Q: What chemical problem does this site pose for a binder?

A: The target, a postulated decoy of host sigma70 or sigmaS (possibly just one domain), presents a patch of helix, strand and loop where greasy side chains sit among small polar and acidic ones. A nanobody has to cover the former without leaving the latter short of partners. All structures and binding effects here are computed, not measured.

Q: Here are the sequences, each numbered sequentially, without an antibody numbering scheme.

Target: MSRRQNMERWSGVVTSSIKPVATVVKEVVEETPVKTQTIVSLSDEELEHRRRANQIEFDLRIARSYNSKNDDARSRNLQFALTLSDWTSLMSQPTCLYSGKVFSSRGDSPNSRTMERINPMLGYTPENTIAVTKAANSEKSSLDAFMKGSVILPEVKLKLLRKAAYQIEKQLKIKG

Starting nanobody, our first baseline: EVQLVESGGGLVQAGGSLRLSCVASGITYKPTYMAWYRQPPGNERDWVATILGDITFYADSVKGRFTVSRDNAKNTLYLQMNSLEPEDTATYYCWDRKNAIWGQGTLVTVSS

Computed backbone of the complex, before any changes:
Amino acid sequence: MSRRQNMERWSGVVTSSIKPVATVVKEVVEETPVKTQTIVSLSDEELEHRRRANQIEFDLRIARSYNSKNDDARSRNLQFALTLSDWTSLMSQPTCLYSGKVFSSRGDSPNSRTMERINPMLGYTPENTIAVTKAANSEKSSLDAFMKGSVILPEVKLKLLRKAAYQIEKQLKIKG
Amino acid sequence: EVQLVESGGGLVQAGGSLRLSCVASGITYKPTYMAWYRQPPGNERDWVATILGDITFYADSVKGRFTVSRDNAKNTLYLQMNSLEPEDTATYYCWDRKNAIWGQGTLVTVSS
């Protein structure tokens, strides 16, 4: 199969939902046809204003979400050992760790950003926290529910997990 | 100041191999999350591979051909690329989560 025809890379991963301010600056060159010119560049002053406005909006999103997650962690008696710098880096993560998909800015999208504790028995630390999509987080939470449930005997759970692991290994061999 | 510098790109024949390096300078931490992305000519930046601690993740298009690894003593992230195809032609970028920074990129050209 040709690499150029691998639609999964293009349909499943849109590049970063958070772009450098500099790349945003280039998008507005053609809005002001003041003279006989067919293309009018933004002034340096206008470009800086747009860059600053974008930065302020990003900073406000960081601050709001940081405070909200800290409060949430406290209410659940979970360690919260992330600095604002750590949180900013998580909010700047370009793609979901579990699926590789680009994050959506829409709050109601399955591709919306959420912060996941890799080991759910530990709190929010730089080593234990990643950004993932809501969809990926939801899928992982099904495994957590299976592990917490008490209807299935532990030795039977072990057998089921071993069968699931074998099936996944077969799938990986066929793909790879 | 923290900087990421990629190297190891170049021209290679289809079917060949290359090893990319990303050296993190100006750091005193142990990086836990680093990733490779690539930008084909005229296209957007695509995710390639991630290393998180000892766990590695790969885009479907590179599974089985590419391997990401890390040498913490040298603060270096590697991407071993085997069985290269013309569609792998791109500028390859390294990304570090701790500092939310990109490297400058290294160009890989795979010829038929």

The first trial changes the nanobody's Asn99 to Tyr, at a CDR3 position that only grazes target Ser89. Is that predicted to strengthen or weaken binding?

A: Predicted to weaken it, and the variant has no reliable pose. The ring may be hard to accommodate, though so faint a contact explains little.

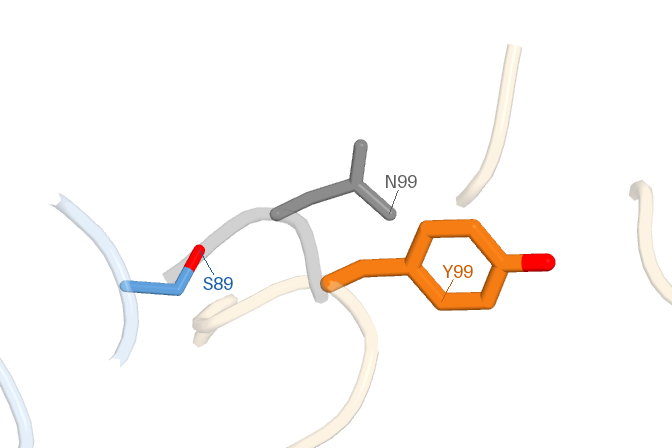
Asn99 to Tyr beside target Ser89, with the old side chain gray, the new one orange and target residues blue. Throughout, dashed lines are the polar contacts of just the one model drawn; the text counts only contacts that most of the models share.

Q: Ala100, also in CDR3, rests against target Ser89. If the baseline acquires Ala100 to Glu, which way would binding move?

A: Sharply downward, most likely, with no dependable pose. A carboxylate is costly to strip of water and may find no compensating partner on this helix.

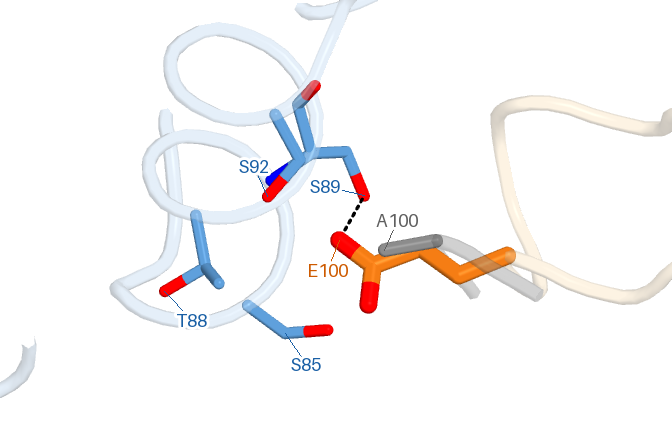
Ala100 to Glu with target Ser85, Thr88, Ser89 and Ser92.

Q: Take Arg97 to Ser with Asn99 to His. In CDR3, Arg97 lies against target Ser89 and Leu90, hydrogen-bonds to the backbone of target Pro126 and Thr129, and bonds to Ser89 through its own backbone. Asn99 just brushes Ser89. Worse or better?

A: Much worse, most likely, and the placement is uncertain. Serine is probably too short to bridge helix and loop as arginine does, but His99 may share the blame.

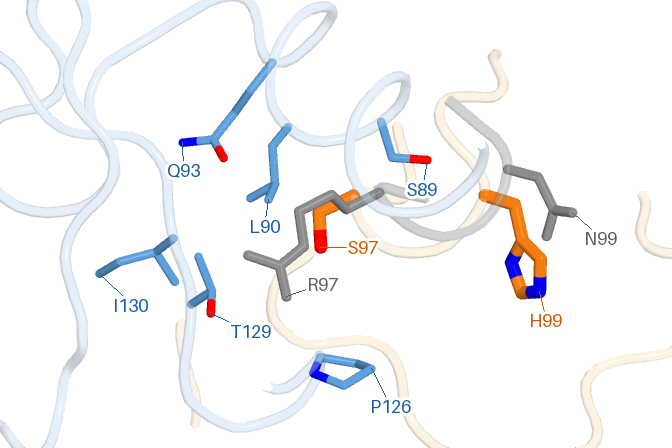
Arg97 to Ser and Asn99 to His, with target Ser89, Leu90, Pro126 and Thr129.

Q: Now Arg97 to Ser comes with Tyr33 to Arg. In CDR1, Tyr33 hydrogen-bonds to target Gln93 and packs against it and Leu97. Stronger or weaker?

A: Predicted to be far weaker, with no trustworthy pose. Besides giving up Arg97's bridge, this puts a charge near a leucine. Either could be responsible.

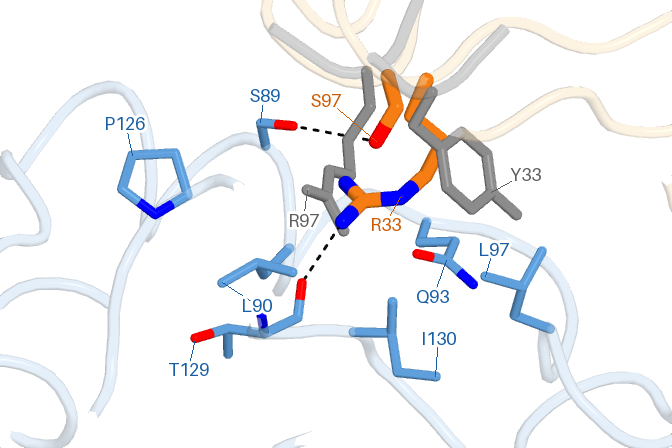
Tyr33 to Arg and Arg97 to Ser, with target Gln93, Leu97, Pro126 and Thr129.

Q: Suppose the baseline takes Tyr33 to Trp, Phe57 to Tyr and Ala100 to Gly. Tyr33 meets target Gln93 and Leu97, Phe57 in CDR2 also meets Leu97, and Ala100 meets Ser89. Where would binding go?

A: Steeply down, most likely, and no pose is well defined. Tryptophan lacks tyrosine's hydroxyl, Tyr57 adds polarity near a leucine, and glycine removes a packing methyl. Their effects cannot be separated.

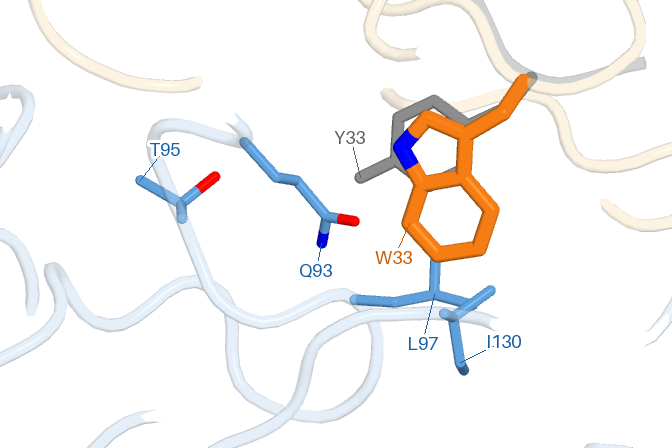
Tyr33 to Trp, laid onto the earlier design's pose, with target Gln93, Thr95, Leu97 and Ile130.

Q: What about Arg97 to Leu with Lys98 to Leu? Beside Arg97's bridge, Lys98 forms a salt bridge with target Asp86 and bonds through its backbone to Ser89. Worse or better?

A: Far worse, most likely, without a credible pose. Leucine side chains offer neither hydrogen bonds nor charge, a plausible cost at either position.

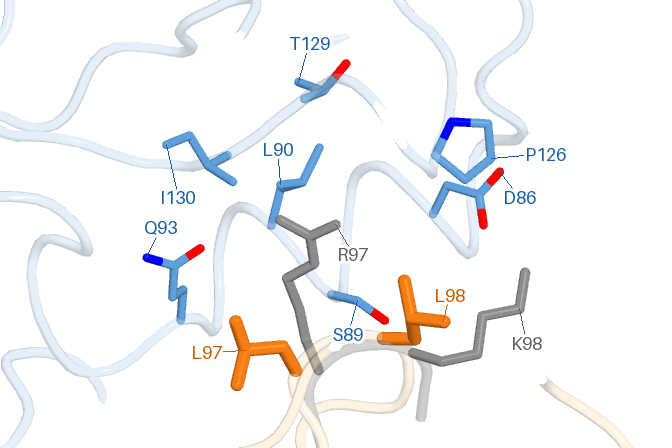
Arg97 to Leu and Lys98 to Leu, laid onto the earlier design's pose, with target Asp86, Ser89, Pro126 and Thr129.

Q: Next are Thr32 to Ile and Ala100 to Ile. Thr32 in CDR1 has no steady contact, and Ala100 touches target Ser89. Do they strengthen or weaken binding?

A: They are predicted to strengthen it greatly, and both enter the baseline. The pose shifts, with Ile32 packing on target Pro126 and Glu127, and Ile100 spanning Thr88, Ser89 and Ser92. Even polar residues have carbon surfaces, and the isoleucines probably cover more of them, though neither earns the credit alone.

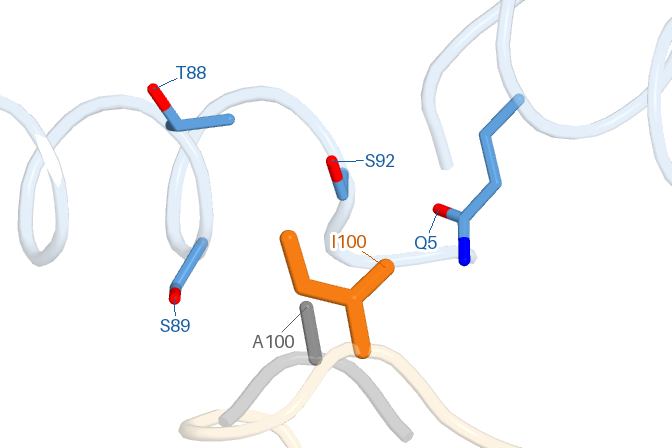
Ala100 to Ile with target Gln5, Thr88, Ser89 and Ser92.

Q: Phe57 leans on target Leu97. If this baseline acquires Phe57 to Lys, which way would binding move?

A: Strongly downward, most likely, and the pose becomes unreliable. As a lone substitution, it suggests that a flexible, charged chain is a poor replacement for a ring against that leucine.

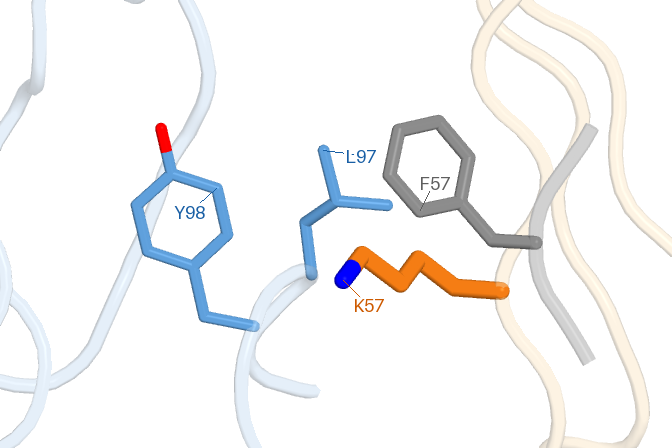
Phe57 to Lys with target Leu97 and Tyr98.

Q: Consider Phe57 to Leu, Arg97 to Glu and Lys98 to Asp. The old residues supply the packing on target Leu97, the helix-to-loop bridge and the salt bridge to Asp86. Worse or better?

A: Much worse, most likely, with no settled pose. Glutamate cannot donate arginine's hydrogen bonds, Asp98 could repel target Asp86, and the ring at 57 is gone. All may contribute.

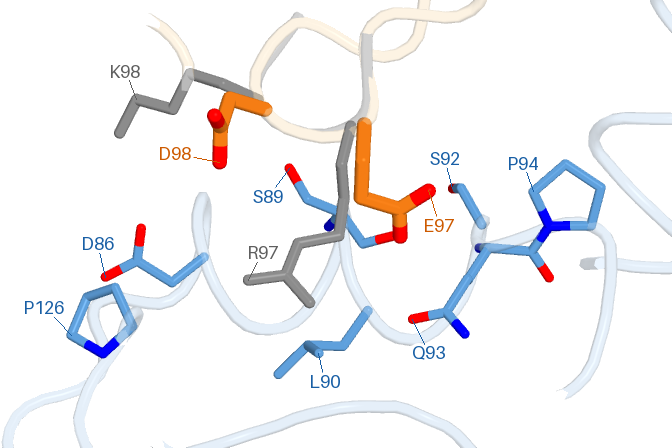
Arg97 to Glu and Lys98 to Asp, laid onto the earlier design's pose, with target Asp86, Ser89, Leu90 and Pro126.

Q: Take Tyr33 to Thr, Arg97 to Ser and Ile100 to Leu. Tyr33 holds target Gln93 and Leu97, Arg97 links helix and loop, and Ile100 covers Thr88, Ser89 and Ser92. Stronger or weaker?

A: Predicted to be far weaker, with the placement in doubt. Shortening both 33 and 97 probably sacrifices their reach, so this says little about leucine at 100.

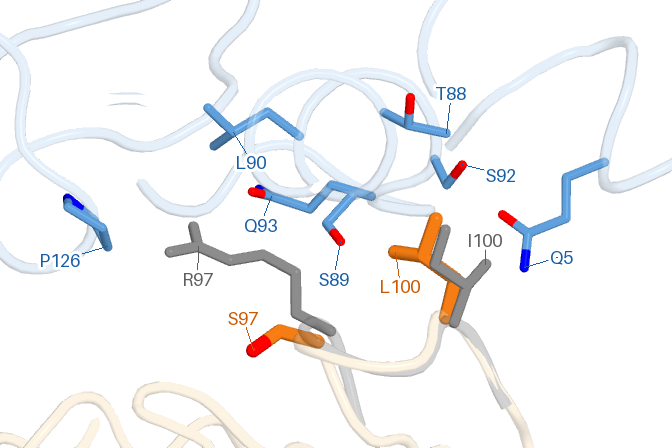
Ile100 to Leu and Arg97 to Ser, laid onto the earlier design's pose, with target Thr88, Ser89, Ser92 and Pro126.

Q: Pro31 in CDR1 makes no lasting contact. With Pro31 to Leu, where would binding go?

A: Probably nowhere; the prediction stays about flat. Leucine finds no steady partner either, presumably because it lies away from the target. The baseline keeps proline.

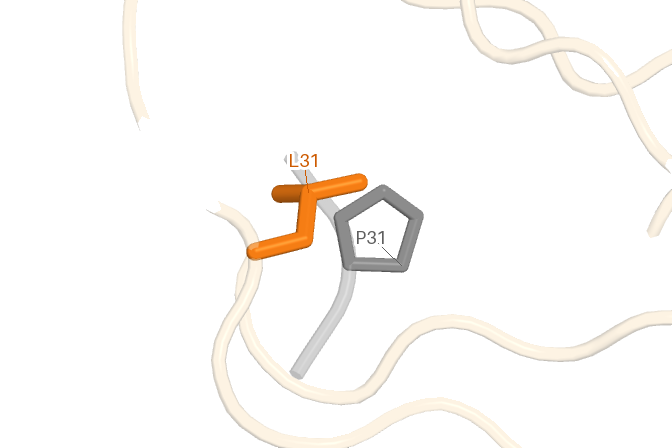
Pro31 to Leu, with no target residue close enough to be drawn.

Q: Leu52 in CDR2 lightly touches target Leu97, Ile118 and Ile130. Does binding get worse or better with Leu52 to Phe?

A: Better, most likely, and Phe52 joins the baseline. It packs on those residues and on target Glu127. The larger ring seems to fill a hydrophobic patch that leucine only skims, outweighing the loss of a salt bridge between the nanobody's Asp60 and target Lys175.

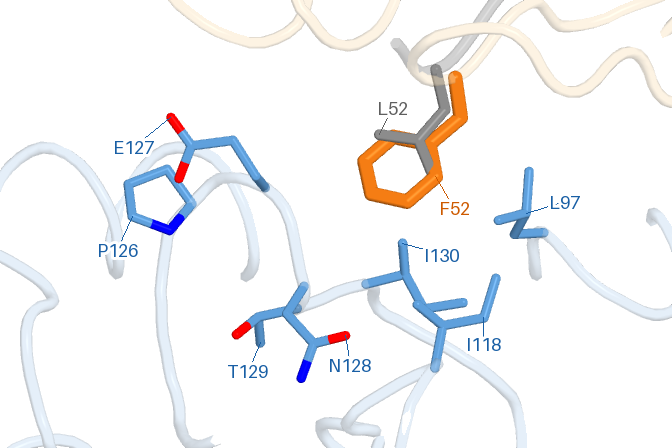
Leu52 to Phe with target Leu97, Ile118, Glu127 and Ile130.

Q: Now Phe57 to Tyr with Lys98 to Ser. Phe57 packs on target Leu97, while Lys98 in this baseline has just its backbone bond to Ser89. Stronger or weaker?

A: Predicted to be weaker. The pose shifts, yet Tyr57 still packs on Leu97 and Ser98 keeps the backbone bond. The contacts do not explain the decline.

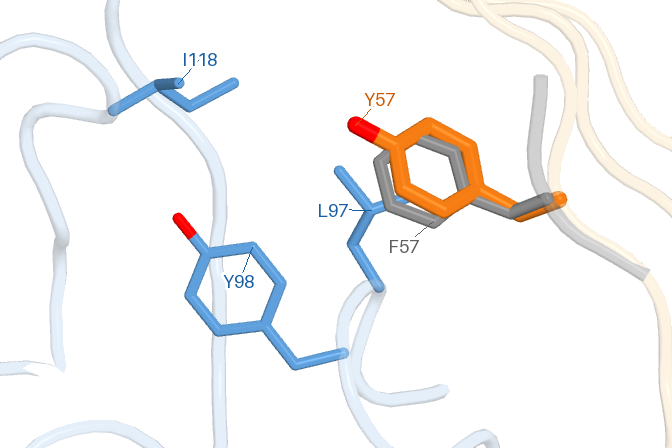
Phe57 to Tyr with target Leu97, Tyr98 and Ile118.

Q: Suppose CDR2 acquires Gly53 to Val, Ile55 to Ser and Tyr58 to Leu. Ile55 grazes target Ile118, and the others have no steady contact. Which way would binding move?

A: Upward, most likely, and all three are carried forward. The pose shifts and Val53 packs on target Glu127, while Ser55 and Leu58 make no lasting contact. The added packing may help, but so might a reshaped loop.

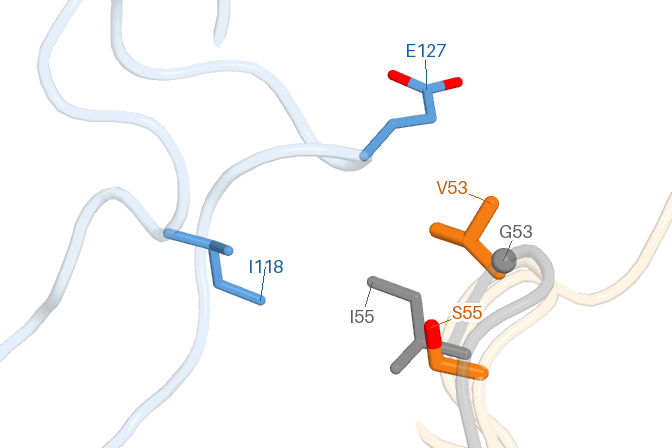
Gly53 to Val and Ile55 to Ser, with target Ile118 and Glu127.

Q: Consider Ile32 to Lys, Phe57 to Ile and Arg97 to Met. Ile32 packs on target Pro126 and Glu127, and Phe57 on Leu97. Arg97 still lies on Ser89 and Leu90 and bonds to the backbone of Pro126 and Thr129. Worse or better?

A: Far worse, most likely, with no convincing pose. Methionine is long but cannot make arginine's hydrogen bonds. The changes at 32 and 57 may also cost packing.

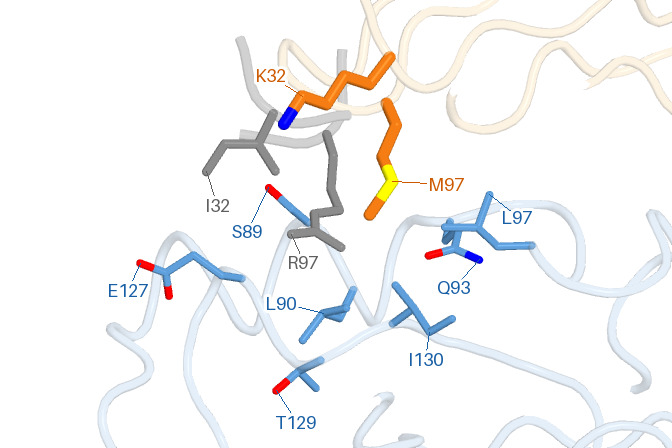
Arg97 to Met and Ile32 to Lys, with target Ser89, Leu90, Glu127 and Thr129.

Q: Which design comes out best overall?

A: The one with Ile32, Phe52, Val53, Ser55, Leu58 and Ile100. It is predicted to bind far better than the start, with a confidently modelled interface.

Final nanobody: EVQLVESGGGLVQAGGSLRLSCVASGITYKPIYMAWYRQPPGNERDWVATIFVDSTFLADSVKGRFTVSRDNAKNTLYLQMNSLEPEDTATYYCWDRKNIIWGQGTLVTVSS

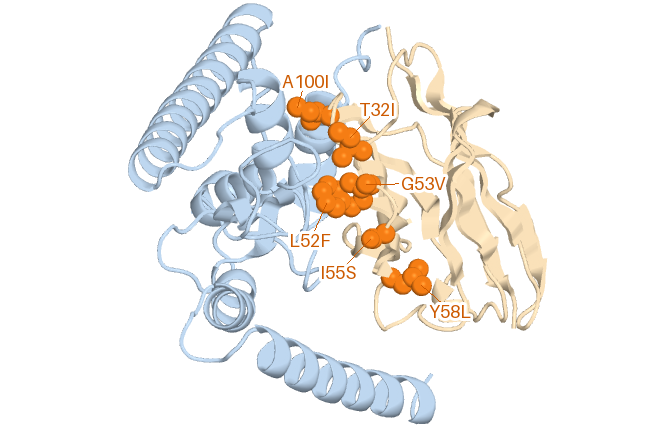
The whole final complex, with the target pale blue, the nanobody pale orange and side chains that differ from the start as orange spheres.

Q: So what does this target want from a binder?

A: The predictions favor nonpolar packing around a few well-placed hydrogen bonds. The nanobody's Phe52 covers target Leu97, Ile118 and Ile130, with Phe57 and Thr50 also against Leu97. Branched, uncharged side chains look suitable at 32 and 53, by the target's Pro126 and Glu127 loop, and at 100 on the helix, although those gains come in combinations.

The predictions also favor keeping Arg97 for its bonds to the target backbone and Tyr33 for Gln93. Every variant replacing either fares far worse, though always alongside other substitutions. Tyr37, Trp47, Trp95 and Trp102, never varied, cover the target around Pro94 and Thr95.

The clearest things to avoid, by these predictions, are lysine at 57, glutamate at 100 and tyrosine at 99. Extra bulk appears most useful where a hydrophobic patch of the target is already within reach.